A tryptophan, with its broad indole ring, is the most distinctive residue of this site on GutM, a transcriptional regulator from Aeromonas. It sits on a helix, with methionines and phenylalanines further along and several arginines on nearby strands and loops. The binder is a 67-residue minibinder with two helices.

The target sequence, which may be one domain of the protein: MDSVNALIIVASGAWTLQMGFGFIQMQTFNKLIQKMAQCGDMKIGRSLGRFSSRVIVVFSHDHDGVIIDASIIKGRTVFARPNPFDAMIGQNVLNIHAVAMSGKFDKKTSEALRSAVS

The starting binder: NEIEKLLRELFELLEEQQDEMFDIRVEVGKQSGGKGPEEIEKLQLEAFLEAAEENVQYLLRLFRRRQ

Here is the predicted structure of the unmutated complex.
Amino acid sequence: MDSVNALIIVASGAWTLQMGFGFIQMQTFNKLIQKMAQCGDMKIGRSLGRFSSRVIVVFSHDHDGVIIDASIIKGRTVFARPNPFDAMIGQNVLNIHAVAMSGKFDKKTSEALRSAVS
Amino acid sequence: NEIEKLLRELFELLEEQQDEMFDIRVEVGKQSGGKGPEEIEKLQLEAFLEAAEENVQYLLRLFRRRQ
């Protein structure tokens, strides 16, 4: 087997694994969305850019705008999983823009927070 | 060279795939308020199958170039 054929076979395996894990990642995300939507009014935001770090923030808030539950999904790969975003719990959605600009979070997380309240 | 070019093409395809899947997750999340769980699962499956088909067609083209 020459080097080019071997490379194509390895790449095919990598694509297959990425698709498989990507499907699982999508299912995990959909369950999170359903949970958040049941808790209250849901907001979702994303980072910007292609070929860069991928951040999604999801939170739910009550009718007064107080955040009840929040999760963040960040990572470059299909292995990124939701994690609690406790810094947002108790905050008001009206204050999220200011919180995003506080310098407490990295650039991509700040982008995602601003995107959620735009 | 030819191997380096091929590696770059393969890397870019994997990254494009990741960006596509990321965009789908966000879009499905934004639309979830108007859809039930079964409808959301259908959208997810359709996106997965489209991406898988694109991968297979790309791999077939790579094998044809080797012929």

Every structure here, and every gain, loss or tie, is estimated by computation rather than measured. Each mutant is made from the running best and compared with it, beginning with the starting binder.

With F22Y and P37R, is predicted binding to the target tightened or loosened? Loosened, by the look of it. The binder's F22, on helix 1, lies against the target's R46, R54, V55 and I56, while P37, on helix 2, meets the target's Q34. The mutant cannot be placed reliably on the target, so contacts cannot show which substitution is responsible.

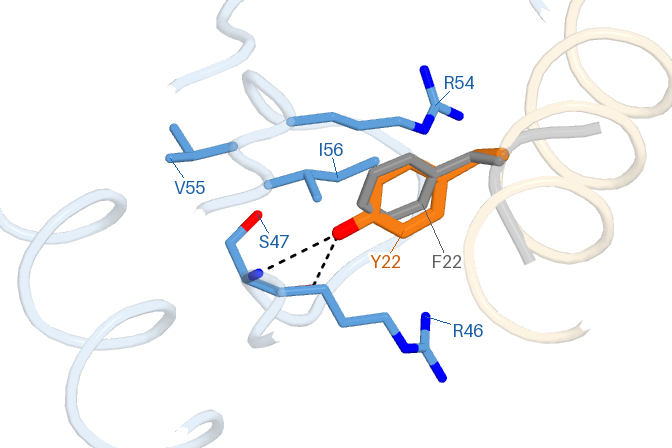
F22Y beside the target's R46, R54, V55 and I56, with the old side chain gray, the new one orange and target residues blue. The close-ups each come from a single predicted structure, whose polar contacts are dashed; the text goes by what most predictions agree on, which may be fewer bonds.

Is the pair A51L and L59F a favourable change? Yes, it is predicted to be favourable. On helix 2, A51 makes no lasting contact, whereas leucine reaches the target's M19. L59 touches only the target's W15, and phenylalanine extends to A11 and S12 too. Larger nonpolar side chains probably cover this helix face better, though the credit cannot be divided. Both carry forward in the new running best.

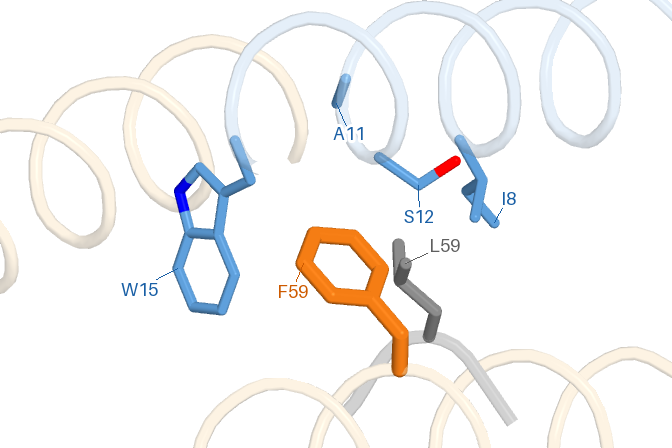
L59F with the target's I8, A11, S12 and W15.

Does the N55S mutant bind more tightly than the running best? No, predicted binding is essentially unchanged. N55, on helix 2, only grazes the target's W15 and M19, so the shorter serine seems to give up little by falling out of reach. N55 stays.

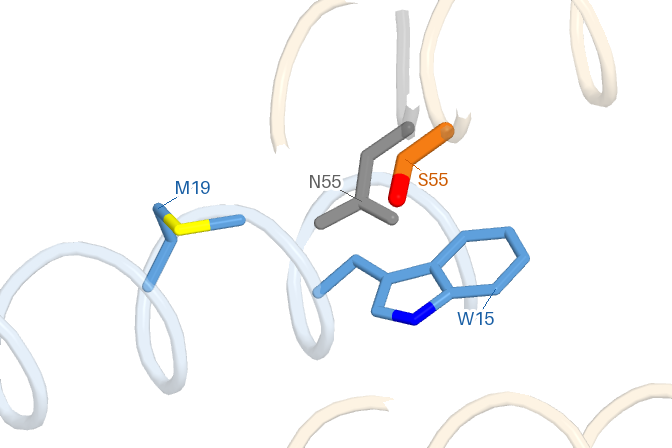
N55S with the target's W15 and M19.

Do G33Q and I40K together improve binding, or are they a liability? They are a large predicted liability. In the binder's loop, glutamine replaces a glycine with no stable contact and hydrogen-bonds to the backbone of the target's M42. On helix 2, lysine exchanges a light touch on the target's N30 for contact with Q34, and the binder's Q17 loses its hydrogen bond to the target's Q18, bonding to W15 instead. A stiffer loop or a badly placed charge could outweigh the new contacts.

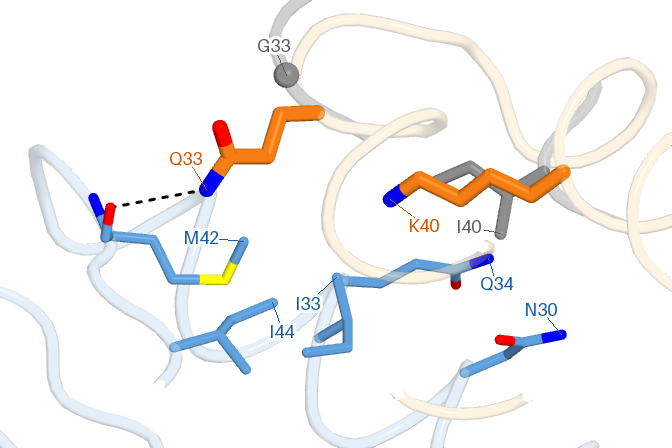
G33Q and I40K with the target's N30, I33, Q34, M42 and I44.

Are F22Y and K30E predicted to strengthen or weaken binding? To weaken it. Tyrosine's hydroxyl bonds to the backbone of the target's S47, but contact with V55 goes, as do salt bridges from the binder's E15 and E16 to the target's R54 and R50. Position 30, on helix 1, skims the target's I44 either way. Both mutants containing F22Y lose ground, which casts suspicion on the hydroxyl without isolating it.

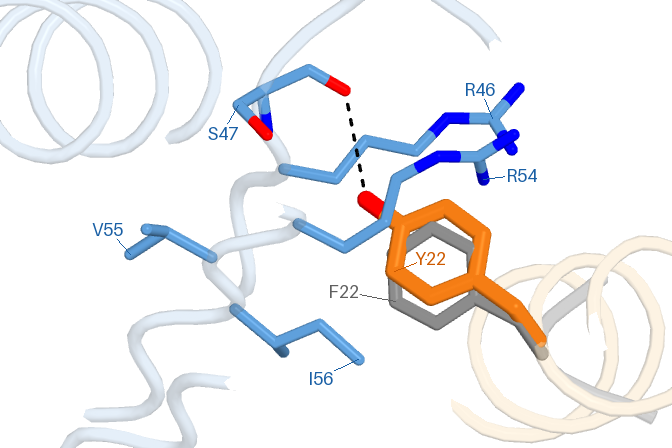
F22Y with the target's R46, S47, R54, V55 and I56.

Is E50K an upgrade? No, more of a predicted sidegrade. Neither side chain at this helix 2 position holds a contact with the target, which probably explains why reversing the charge matters so little. The binder's Q44 moves its hydrogen bond from the target's N30 to the backbone of M26. E50 stays.

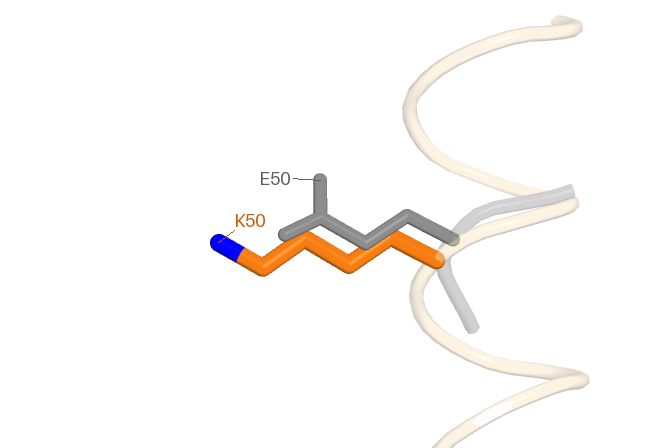
E50K, with no target residue close enough to be drawn.

With Q44P, is binding tightened or loosened? Greatly loosened, according to the prediction. Q44 rests against the target's F23 and M26 and hydrogen-bonds to N30, but the mutant has no dependable bound structure. Proline lacks the backbone NH that a helix relies on, so it probably distorts helix 2.

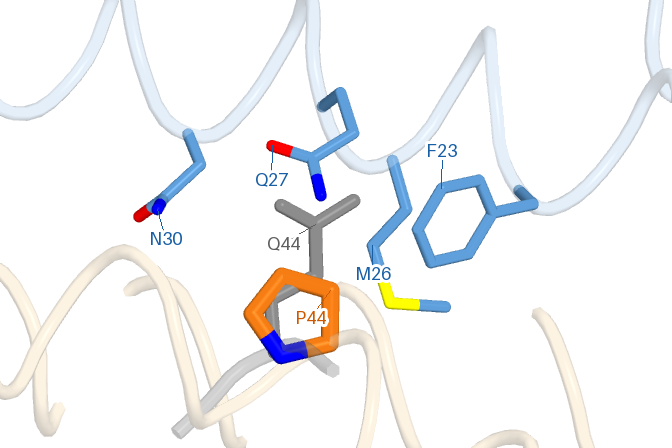
Q44P with the target's F23, M26, Q27 and N30.

Could F63L be a favourable change? It is predicted to be neutral, neither favourable nor harmful. Near the end of helix 2, F63 touches the target's I8 and I9, and leucine keeps only I8. The salt bridge from the binder's E16 to the target's R50 also lapses. A smaller nonpolar side chain apparently suffices here, but F63 is retained.

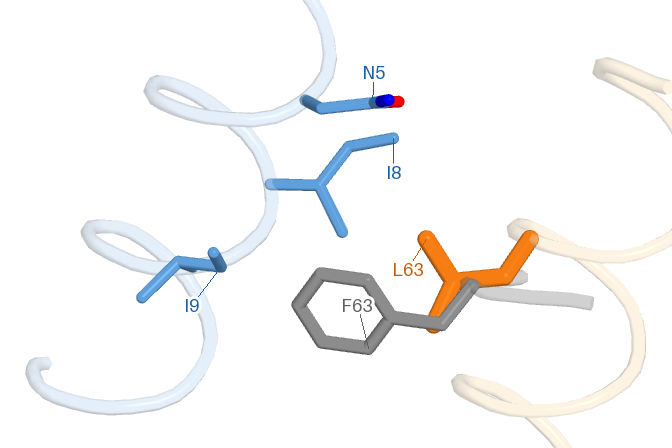
F63L with the target's N5, I8 and I9.

Does the mutant with F22E and F48Q bind more tightly than the running best? No, predicted binding is far weaker. E22 forms a salt bridge with the target's R54 but leaves R46 and V55, and the binder's E15 loses its own bridge to R54. On helix 2, Q48 keeps the target's F23 and M26 but gives up M19 and G22. Replacing two aromatic rings with polar groups probably sacrifices too much nonpolar contact, though their separate costs are unknown.

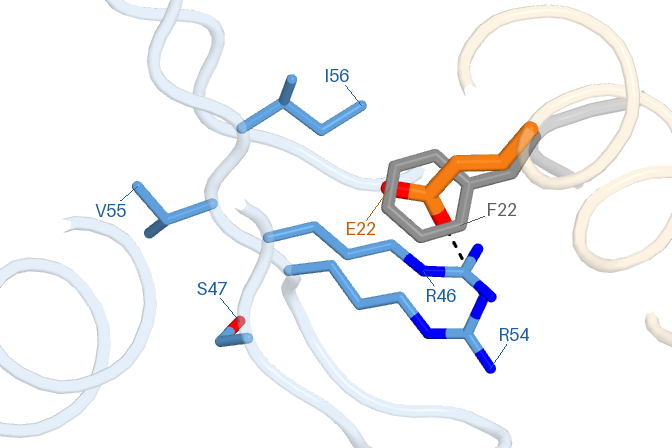
F22E with the target's R46, S47, R54, V55 and I56.

Does V26P improve binding, or is it a liability? It is a severe liability in the prediction. V26 sits against R46 and I56 on the target's strands, and no trustworthy complex emerges for the mutant. Proline likely kinks helix 1 where it meets that surface.

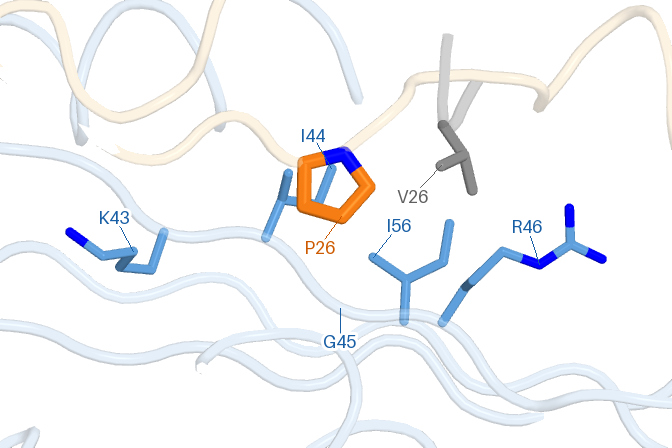
V26P, laid onto the earlier design's pose, with the target's I44, R46 and I56.

Are E16R and I40V predicted to strengthen or weaken binding? Neither; predicted binding stays about the same. On helix 1, E16 forms a salt bridge with the target's R50, and arginine puts a like charge there instead. V40 still meets the target's N30. The bridge may be worth little because it is exposed to water, or valine may offset its loss. Neither substitution is kept.

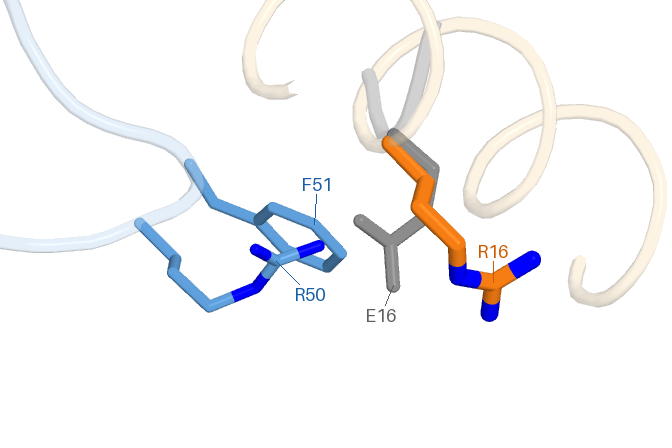
E16R with the target's R50 and F51.

Is the combination of L6W and L14P an upgrade? No, a large predicted downgrade. On helix 1, L6 touches the target's L7, while L14 lies against A14 and W15 and hydrogen-bonds through its backbone to the target's Q18. The mutant's position on the target is uncertain. A proline in mid-helix is the likelier cause, but tryptophan's bulk may contribute.

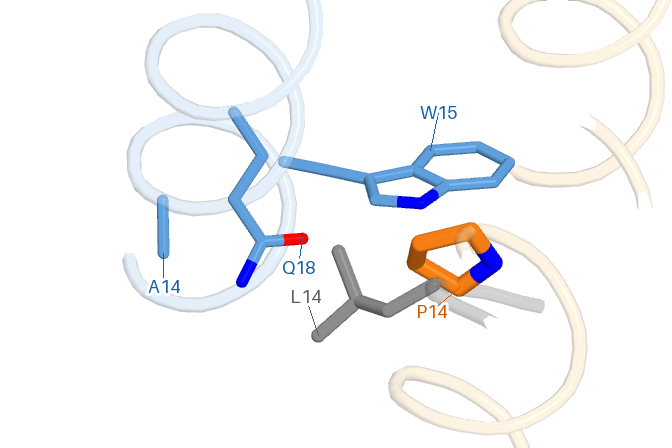
L14P with the target's A14, W15 and Q18.

With I40V alone, is binding tightened or loosened? Seemingly neither, as modelled. Both branched side chains just brush the target's N30, and I40 stays. This suggests that valine was not hiding a large cost of E16R in the earlier pair.

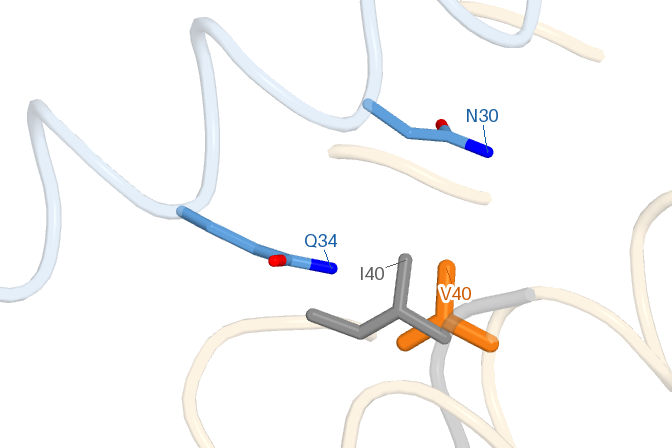
I40V with the target's N30 and Q34.

Would M21L be a favourable change? The prediction is neutral. On helix 1, methionine touches the target's Q18 and G22, whereas leucine leans toward M26. A similarly sized nonpolar side chain seems to trade one contact patch for another, and M21 remains.

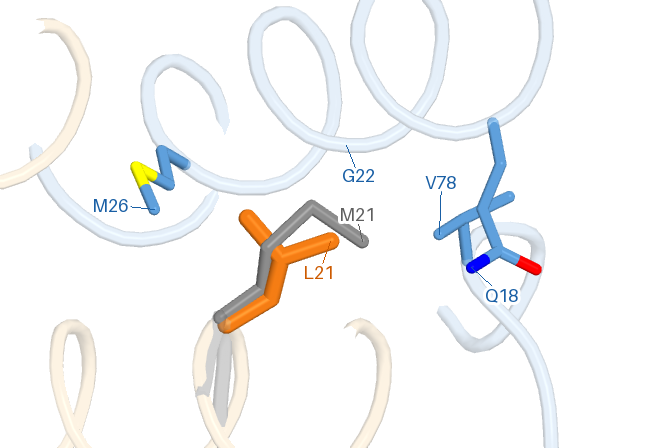
M21L with the target's Q18, G22, M26 and V78.

Does the V26A mutant bind more tightly than the running best? No, predicted binding is weaker. Alanine still touches the target's R46 but no longer reaches I56. Further off, the binder's E16 and Q17 lose their links to the target's R50 and Q18. Since alanine suits helices well, an underfilled space is a likelier cause than a damaged fold.

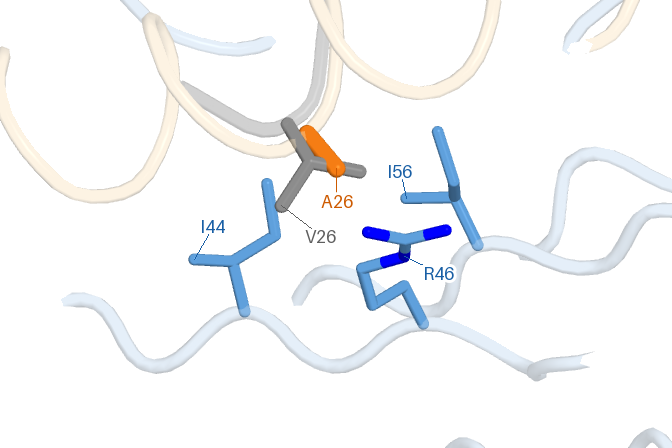
V26A with the target's I44, R46 and I56.

Does Q44A improve binding, or is it a liability? It greatly improves predicted binding. Alanine keeps contact with the target's M26 while giving up F23 and the hydrogen bond to N30. The binder's E41, a turn away, now hydrogen-bonds to the target's Q27 and N30. A small side chain may let helix 2 settle more comfortably, and unlike proline, alanine supports the helix. Q44A joins the running best.

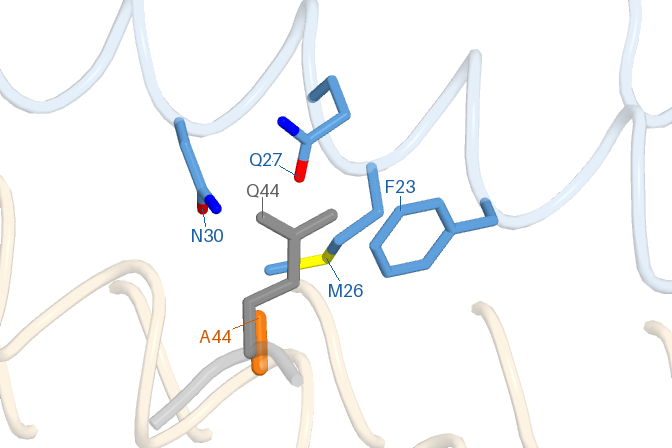
Q44A with the target's F23, M26, Q27 and N30.

Is I40K alone predicted to strengthen or weaken binding? To weaken it sharply. I40 now rests against the target's N30, and the lysine mutant yields no reliable placement, so contacts offer no explanation. Since valine was tolerated earlier, lysine's length or charge is the probable trouble. It may also account for the loss when paired with G33Q.

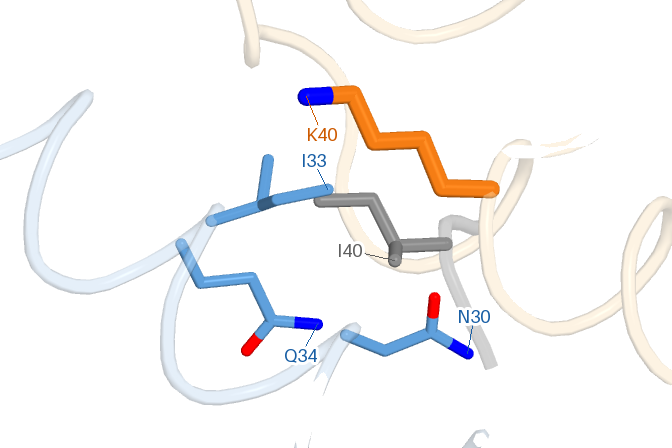
I40K with the target's N30, I33 and Q34.

Is the pair Q17N and R25M an upgrade? Yes, a predicted upgrade. On helix 1, the shorter N17 keeps the hydrogen bond to the target's Q18 and trades W15 for M19. M25 loses arginine's hydrogen bond to the target's Q25, but stays against Q25, M26 and F29 and adds I56. The binder's Q18 now bonds to that Q25 instead. Methionine plausibly suits this largely nonpolar patch better than a charge does, though neither substitution is tested alone. Both enter the running best.

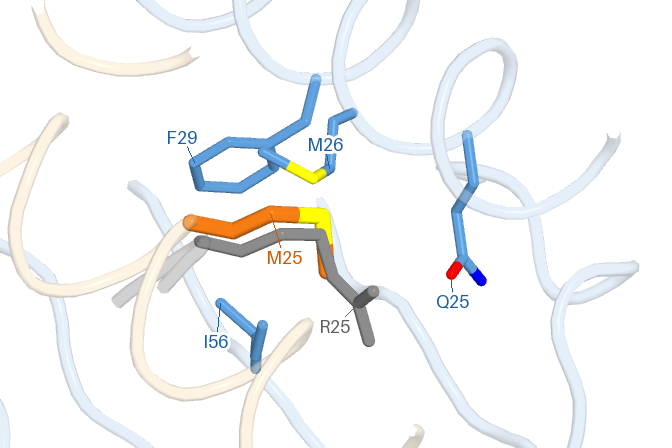
R25M with the target's Q25, M26, F29 and I56.

With V26I, is binding tightened or loosened? Loosened, by the look of the prediction. Valine now touches the target's I44, R46 and I56, and isoleucine, though larger, loses I44. The binder's E15 and Q18 also lose their hold on the target's R54. The extra carbon may nudge helix 1 out of place. With alanine also worse, valine appears to be the best-fitting size tried, and it stays.

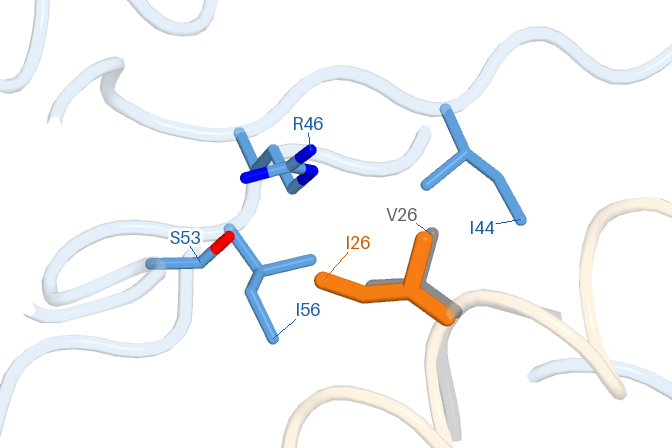
V26I with the target's I44, R46, S53 and I56.

The best design overall carries Q17N, R25M, Q44A, A51L and L59F. It is predicted to bind far better than the start, with a confidently modelled interface.

Its sequence: NEIEKLLRELFELLEENQDEMFDIMVEVGKQSGGKGPEEIEKLALEAFLELAEENVQYFLRLFRRRQ

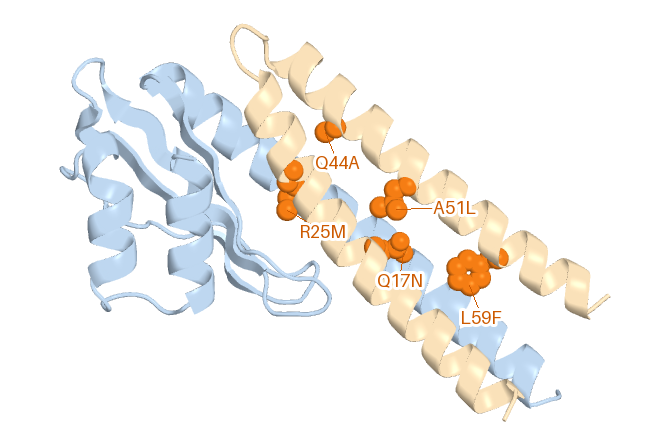
The whole final complex, with the target pale blue, the binder pale orange and side chains that differ from the start as orange spheres.

The predictions favour nonpolar cover along the target's helical face: binder L14 and F59 around the target's W15, F48 against M19, F23 and M26, and M25 between M26, F29 and I56. On the target's strands they favour valine at binder position 26 and, less certainly, phenylalanine at 22. The binder's E15, D19 and D23 meet the target's arginines in the final model, though none is tested by substitution.

The largest gain comes from a small, helix-friendly alanine at binder position 44, with the branched, nonpolar isoleucine or valine acceptable at 40. Leucine at 51 and asparagine at 17 each arrive in a favourable pair, although L51 and the hydrogen bonds from E41 do not appear in the final interface. Binder positions 16, 21, 50, 55 and 63 tolerate the changes tried. The predictions argue against proline within the helices, lysine at 40, shrinking or enlarging V26, and exchanging the rings at 22 and 48 together for polar side chains, even when that adds a salt bridge.